Engineer: The target is the DUF3347 domain-containing protein from Aquimarina.

Target sequence: MALAGVSCNKDKKPESVTIDDHENEIADYNKTDSRSEVKFSDAKIQEIYSLYLSVKAALVNSESSIVQEETKKLEAVIEDSEENDQLKAVSKLISLTKDIKKQRDFFVTLTSEVEKLVSKAEITSGEVYKQFCPMAFDGEGGYWLSDSKEVRNPYYGKKMLVCGNVEKTFK

Starting minibinder: MSKKKRKRMKRQVLLALIKLMGRPSKALEEMADVVMDYAEENGIDDDEKLMKEVLLEKFWKKLQ

Predicted complex (target, then binder):
């Protein structure tokens, strides 16, 4: 079924807008009106954070193949070191599955590992938001990092897109 | 691979994953299944080779 819903409201039936519902409409559920362009003094942390956000965006849009592609890129840029062992391993694990549910489960761990980097990084401008949805994972809740205060939930995607709130800000 | 061998290898993967996460989690079974599916898809029936390919070797060797 390719038709988008027609938004009619009350007696507001102005001009009939025939909405062509076709498969090349690209809905980006991760789109926001504002984003913080965070700058880290460490270029490697900047690169990891940017790829983390790409993974998060793909999860919001429920695009499991893109999640795989972006986590493969993420794993590749993480340097081999004792400090990075957990981050690199979980990035690899996410890239091995097309199952969005498993990707979202693993993303909890990826978020925790990226947060470790962000929490000790020098941020020279902008902010990173730690957001939380209490309903995720059958009520255990789930965290993620975002460059916007506007909530776009990676664990539910469009099913509960705005479920969450900002719990912490890194700046 | 046989069900017996898969179960034994999966147990090793689970232990390595616990070391990776620092504590048990509800997602560990799913993570281990992802690793075991990878092993079966690629014909890997050796613990060390599997752990190297999925980047669990450092965690796995701490248990040896």
């Amino acid at each position: 079924m390719a038709l988008a819903g027609v938004s009619c409201n009350k007696d507001k039936k102005p001009e009939s807008v025939t909405i062509d519902d076709h498969e090349n409409e690209i809905a980006d559920y991760n789109k926001t009106d504002s984003r913080s362009e965070v700058k880290f003094s460490d270029a490697k942390i900047q690169e990891i954070y940017s790829l983390y956000l790409s993974v998060k965006a793909a999860l919001v849009n429920s695009e499991s193949s893109i999640v795989q592609e972006e986590t493969k890129k993420l794993e590749a840029v993480i340097e081999d070191s004792e400090e990075n062992d957990q981050l690199k391993a979980v990035s690899k694990l996410i890239s091995l599955t097309k199952d969005i549910k498993k990707q979202r489960d693993f993303f909890v761990t990826l978020t925790s590992e990226v947060e470790k980097l962000v929490s000790k990084a020098e941020i020279t401008s902008g902010e990173v938001y730690k957001q939380f949805c209490p309903m995720a994972f059958d009520g255990e809740g789930g965290y993620w990092l975002s460059d916007s205060k506007e909530v776009r939930n990676p664990y539910y995607g469009k099913k509960m897109l705005v479920c969450g709130n900002v719990e912490k800000t890194f700046k | 691979m046989s069900k017996k061998k898969r179960k034994r290898m999966k147990r090793q993967v689970l232990l390595a994953l616990i070391k990776l996460m620092g504590r048990p989690s509800k997602a560990l079974e799913e993570m281990a299944d992802v690793v075991m599916d990878y092993a079966e898809e690629n014909g890997i029936d050796d613990d060390e080779k599997l752990m190297k390919e999925v980047l669990l070797e450092k965690f796995w060797k701490k248990l040896q």

All structures and binding effects here are model predictions, not experimental findings.

What does L20->F/V35->I do in the binder?

Analyst: It is predicted to weaken binding greatly. In the first helix, F20 keeps leucine's contacts with the target's Q86 and A89 and adds a backbone hydrogen bond to Q86. In the second, I35 rests against target L93, which valine only grazes. Binder K58 loses its packing against target D85, but these changes hardly explain so large a drop.

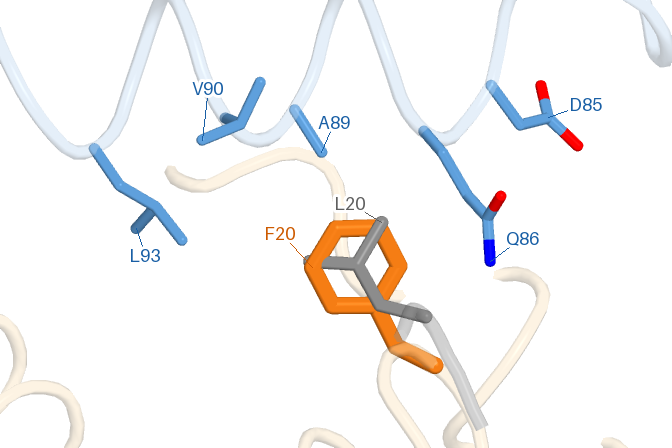
L20->F beside target D85, Q86, A89 and L93, with the old side chain gray, the new one orange and target residues blue. Dashes in these pictures mark polar contacts in a single prediction; the discussion ignores those that don't recur across predictions.

Engineer: What about L20->Y/V34->L?

Analyst: The modelled interaction gets much weaker, and the binder has no reliable placement. In the baseline, the best design so far, V34 nestles against the target's L96, T97 and F106. Both mutations add bulk at existing contacts, so crowding is plausible at either.

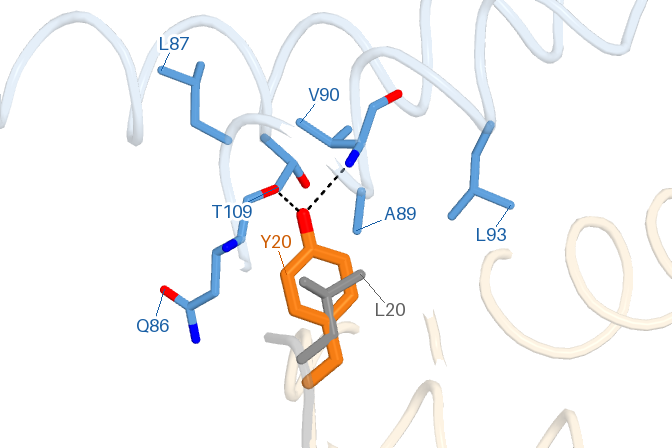
L20->Y with target Q86, A89, V90 and L93.

Engineer: And K26->Q/K58->L?

Analyst: That is predicted to destabilize the complex severely. K26 in the second helix forms a salt bridge with target E140, and K58 in the fourth with target D85. Neither neutral replacement holds a contact, and binder E30 also loses its bridge to target K101. The lost charge pairing probably outweighs the packing gained elsewhere.

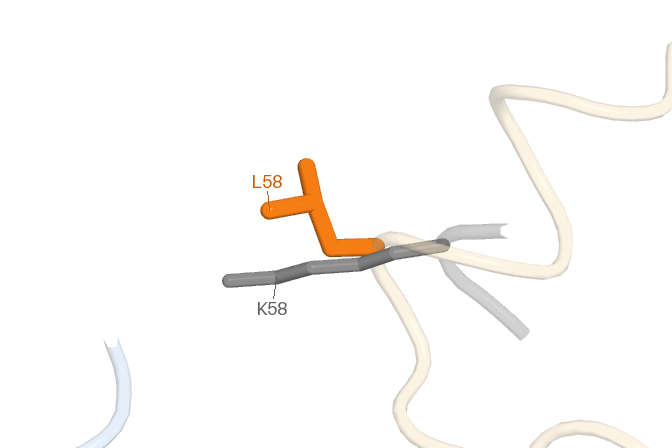
K58->L, with the old binder laid onto the new pose and no target residue near enough to draw.

Engineer: How does M21->H/M31->I/F59->M fare?

Analyst: Predicted binding falls sharply, leaving the pose uncertain. In the baseline, M21 in the loop after the first helix meets target T109, M31 in the second helix meets target F106, and F59 in the fourth meets target D85. With all of them altered, the cause cannot be singled out.

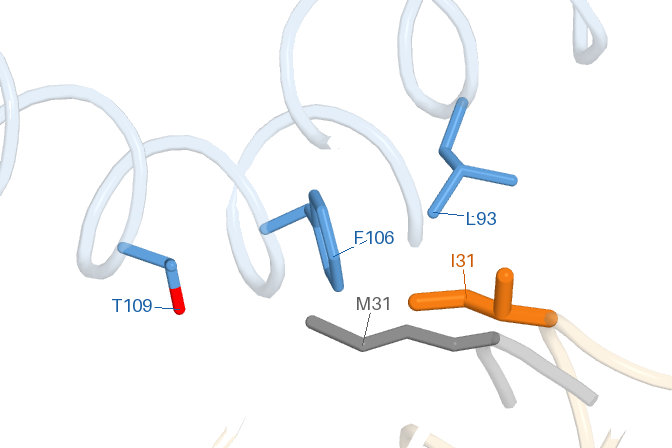
M31->I with target L93, F106 and T109.

Engineer: What happens with M21->Q/V34->Y?

Analyst: The modelled interaction becomes far weaker, with no dependable pose. Glutamine makes the contact with target T109 more polar, while tyrosine puts a large ring where a compact valine meets target L96, T97 and F106. Either could be a poor fit.

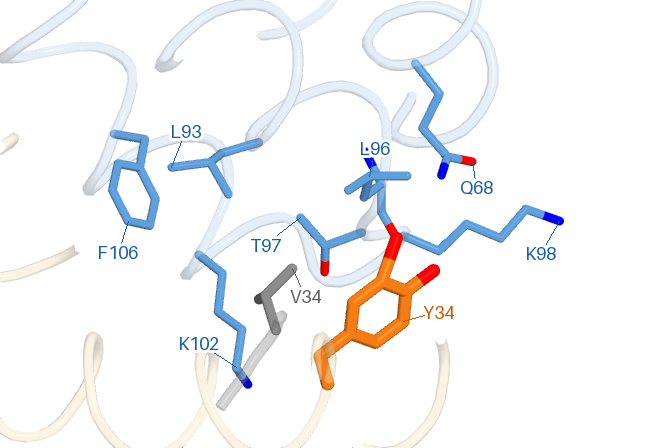
V34->Y among target L93, L96, T97, K102 and F106.

Engineer: Take L20->I/M21->N/E53->W.

Analyst: This variant is predicted to weaken binding substantially. I20 makes a backbone hydrogen bond to target Q86 but loses leucine's packing, and the shorter N21 only skims target F106 and T109. In the third helix, W53 is as marginal against target K92 as glutamate is. Binder R23 gains a salt bridge to target E140, while E30 loses its own to target K101. Poorer packing at 20 and 21 may be the cost.

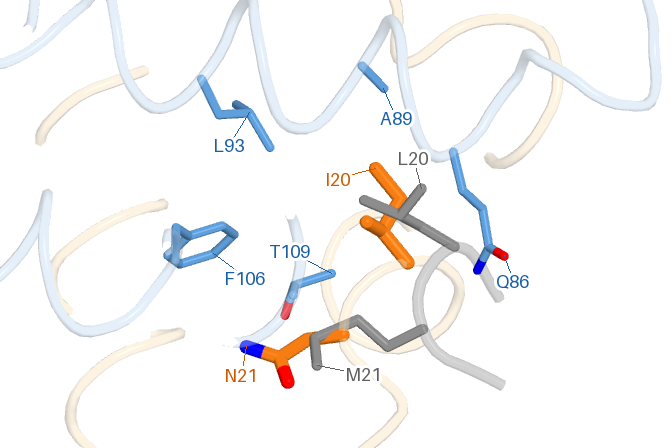
L20->I/M21->N near target Q86, A89, F106 and T109.

Engineer: What comes of L20->W/E30->A?

Analyst: The complex is predicted to be much less stable. W20 covers more of the target, adding V90 and L93 to Q86 and A89. A30, in the second helix, escapes the like charge of target D105 but gives up the salt bridge to K101 and the packing against K102. That loss may dominate, or the tryptophan may fit poorly despite its reach.

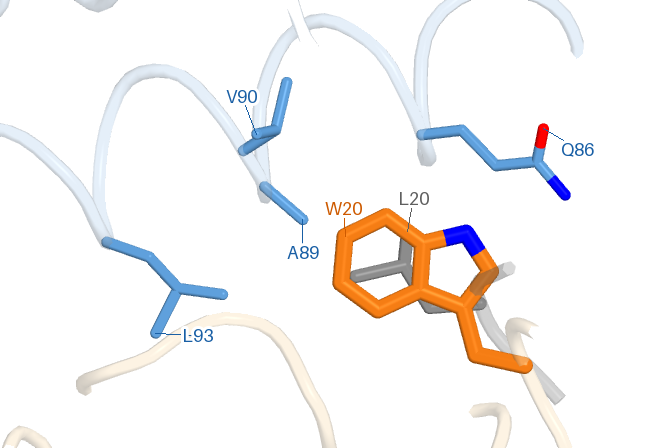
L20->W against target Q86, A89, V90 and L93.

Engineer: How about L20->I/M31->L?

Analyst: Modelled binding weakens drastically, and the binder's position is unresolved. Both mutations stay hydrophobic but alter the branching of side chains that meet the target, at Q86 and A89 for position 20 and at F106 for position 31. Shape apparently matters in at least one place.

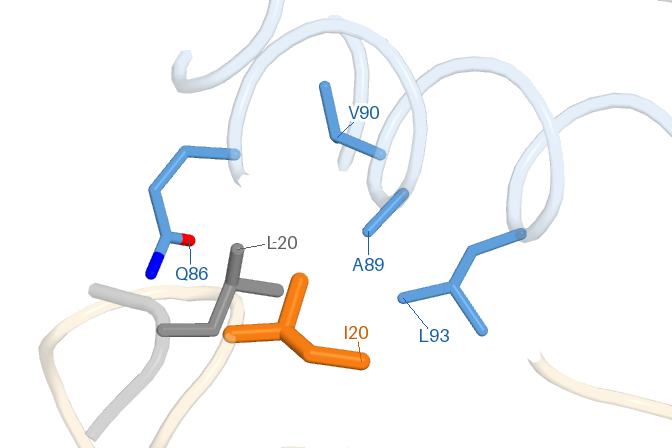
L20->I beside target Q86, A89, V90 and L93.

Engineer: And A27->S/K58->R?

Analyst: Predicted binding is essentially unchanged, so the baseline stays. S27 in the second helix, like alanine, only brushes the target around D105 and F106. R58 trades the salt bridge with target D85 for one with D80, hydrogen bonds to the backbone of S81, and lies against E82 and D85. Arginine looks compatible with this acidic patch, though the pair brings no net gain.

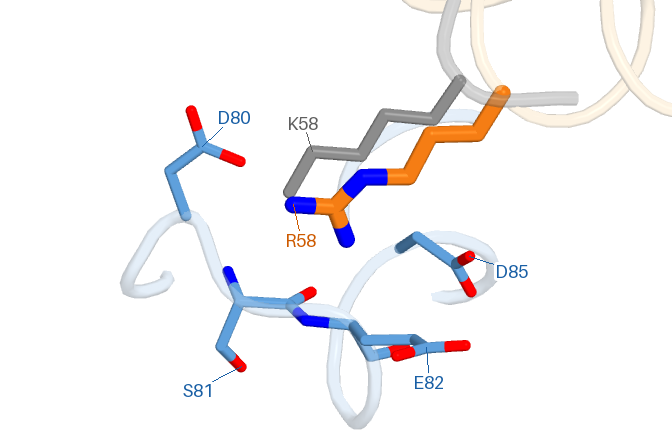
K58->R with target D80, S81, E82 and D85.

Engineer: What does P24->Y/M31->L/E53->S give?

Analyst: A far weaker modelled interaction, without a trustworthy pose. In the baseline, P24 makes no lasting target contact and E53 hardly reaches target K92. Removing the proline could loosen its loop, and leucine could disturb methionine's fit against target F106, but the effects cannot be separated.

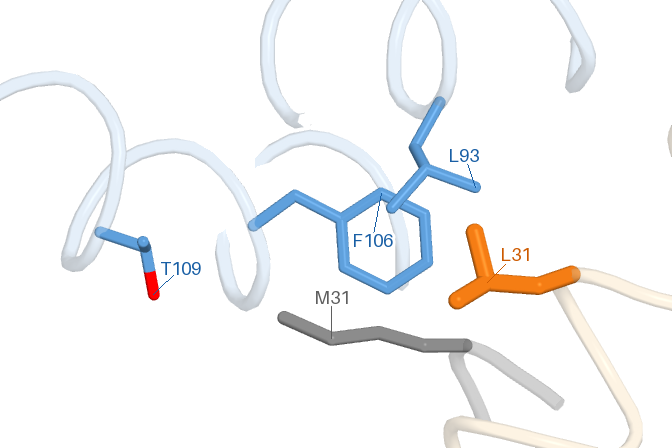
M31->L near target L93, F106 and T109, with the variant laid onto the earlier design's pose.

Engineer: What about M31->I/K58->R?

Analyst: It is predicted to destabilize the complex heavily. R58 bridges to both target D80 and D85, but I31 contacts target L93 instead of F106. Binder L20 loses target Q86 and A89, and M21 loses target T109. Since R58 is tolerated alongside S27, isoleucine is the likelier cause, perhaps because its branch near the backbone shifts how the helix sits.

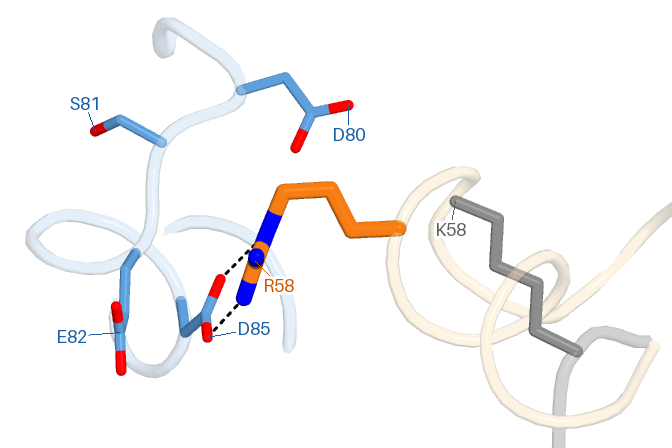
K58->R with target D80, S81, E82 and D85, the old binder laid onto the new pose.

Engineer: How does M21->S/V54->Q turn out?

Analyst: Binding is predicted to weaken a great deal, and no clear pose emerges. Serine may be too short to reach target T109 as methionine does. V54, in the third helix, sits against target L96, where a polar glutamine seems a poorer partner.

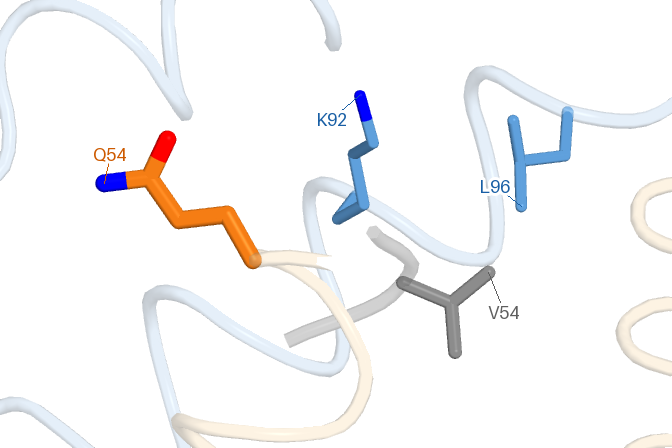
V54->Q near target K92 and L96, with the variant laid onto the earlier design's pose.

Engineer: Consider L15->K/A27->L/K58->R.

Analyst: This is predicted to strengthen binding, and it becomes the baseline. Position 15, in the first helix, stays off the target. L27 presses against target D105 and F106, which alanine scarcely reaches. R58 forms salt bridges with target D80 and D85 and a hydrogen bond to the S81 backbone. Nearby contacts shift, with binder M21 moving from target T109 to Q86 and L55 losing target E75 and K88. Because S27 with R58 gives no gain, leucine filling space beside F106 is an attractive explanation, though K15 may contribute.

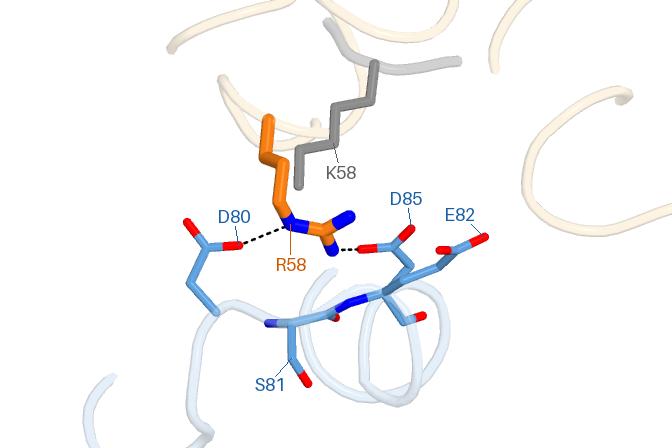
K58->R with target D80, S81, E82 and D85, the old binder laid onto the new pose.

Engineer: What is the effect of R23->V/L55->F?

Analyst: The modelled interaction gets stronger, and both mutations join the baseline. Both lie in loops, and neither old residue holds the target steadily. V23 just grazes target T109, while F55 still makes no lasting contact. Binder E53 gains a backbone hydrogen bond to target K92, and L56 moves from target D85 to D80. Direct contacts explain little, so the benefit may come through loop shape.

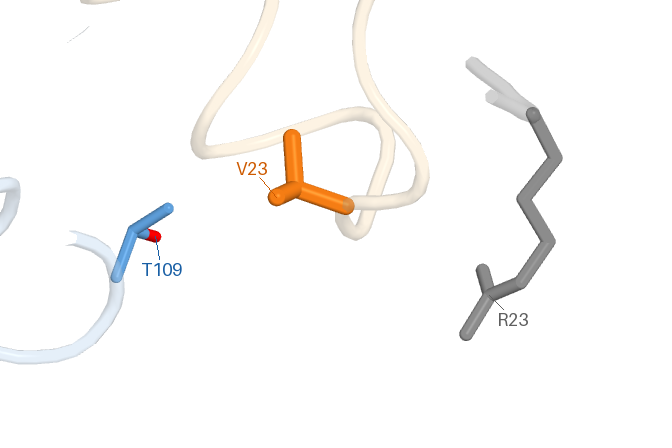
R23->V near target T109, with the old binder laid onto the new pose.

Engineer: And K49->E/F55->L/R58->K?

Analyst: Predicted binding stays about level, and the baseline is kept. Position 49, in the third helix, is clear of the target with either charge. K58 retains only the salt bridge to target D85, and binder E53 loses its hydrogen bond. However, L55 now leans on target E75, K88 and K92, and binder F59 on target D85, which may compensate.

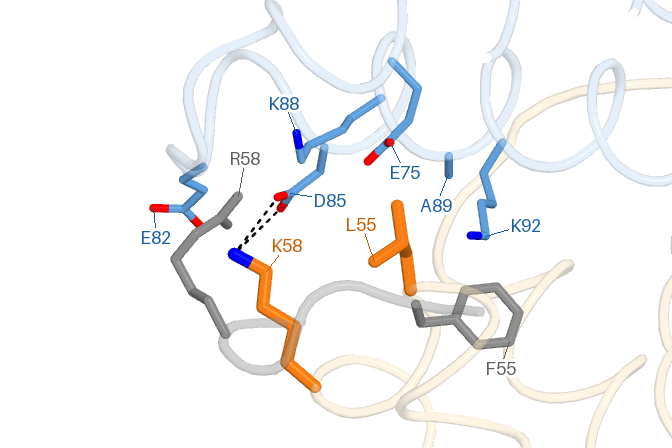
R58->K/F55->L with target E75, D85, K88 and K92, the old binder laid onto the new pose.

Engineer: What happens with V23->R/L27->A/R58->K?

Analyst: These reversions are predicted to destabilize the complex greatly. R23 loses the light touch on target T109, A27 hardly reaches target F106, and K58 merely skims target D80. Binder E30 also loses its bridge to target K101. Loosening the hydrophobic and acidic patches together probably accounts for the drop.

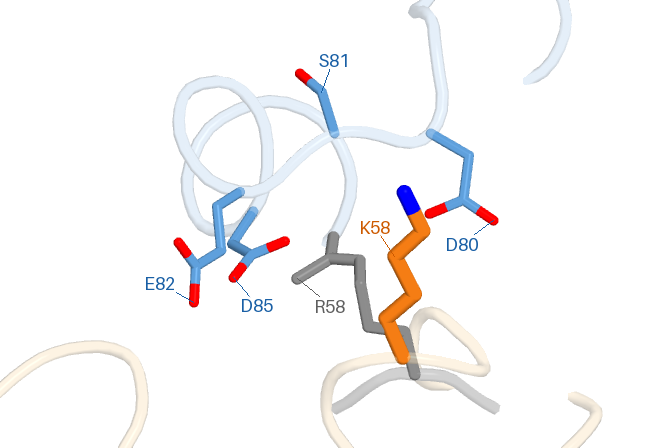
R58->K with target D80, S81, E82 and D85.

Engineer: How about L27->E/R58->K/K62->R?

Analyst: The modelled interaction gets weaker. E27 keeps contact with target F106 and hydrogen bonds to T109, but no longer lies against D105, whose charge may repel it. K58 again only skims target D80. In the fourth helix, R62 bridges to target D85 where lysine bridges to E82, which apparently does not make up for the losses.

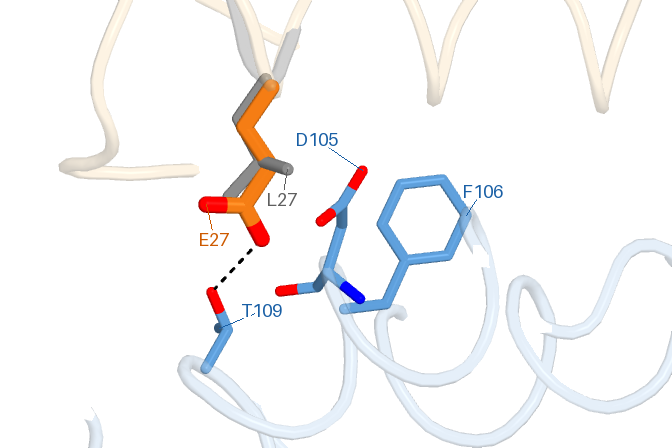
L27->E with target D105, F106 and T109.

Engineer: What does M31->V/Y38->M do?

Analyst: It is predicted to weaken binding sharply, leaving the binder's placement in doubt. In the baseline, M31 spans target L93 and F106, and Y38 in the second helix covers target L96. Valine lacks methionine's reach and methionine lacks tyrosine's flat ring, so either contact could suffer.

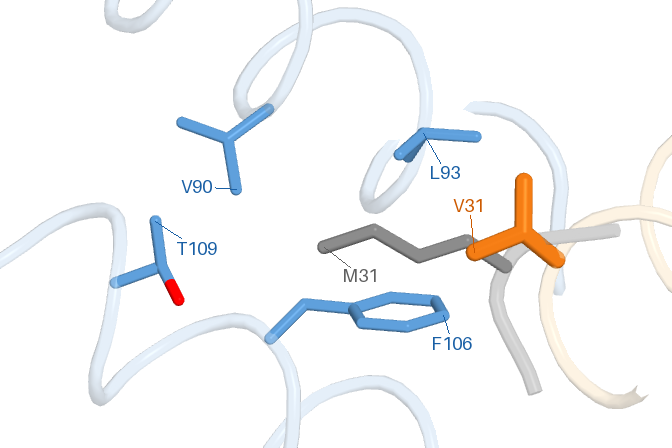
M31->V with target V90, L93, F106 and T109.

Engineer: Which design comes out best overall?

Analyst: The one carrying L15->K/R23->V/A27->L/L55->F/K58->R. It is predicted to bind far more strongly than the start, with a confidently modelled interface.

Final sequence: MSKKKRKRMKRQVLKALIKLMGVPSKLLEEMADVVMDYAEENGIDDDEKLMKEVFLERFWKKLQ

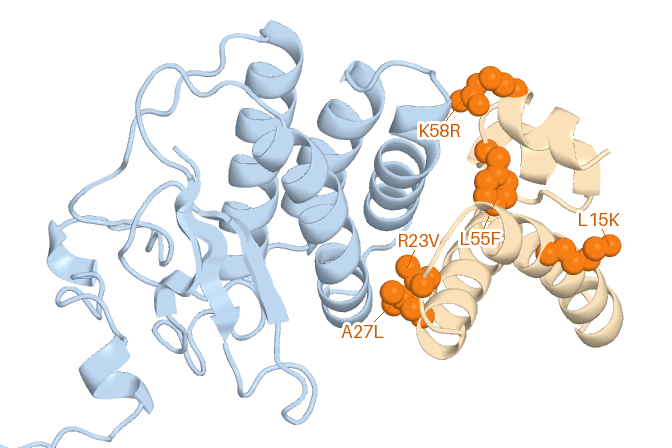
The whole final complex, target pale blue and binder pale orange, with side chains that differ from the start as orange spheres.

Engineer: So what does this target want from a binder?

Analyst: The predictions favor hydrophobic coverage of the target's L93, L96 and F106. The binder supplies it with leucine at 27, a long, unbranched methionine at 31, compact valines at 34 and 54, and tyrosine at 38. Binder L20 and M21 cover the target helix around Q86.

They also favor complementary charges around that patch. Binder R58 and K62 face the target's acidic D80, E82 and D85, and binder E30 pairs with target K101. Lysine at 58 can serve in the variant with E49 and L55. V23 and F55 are favored as a pair, despite making little direct contact.

The predictions argue against branched residues at 31, larger ones at 34, replacing L20 or M21, alanine or glutamate in place of L27, and removing the charge at 30 or 58. Every variant combines mutations, so these preferences are inferences, and extra contacts alone do not ensure stronger predicted binding.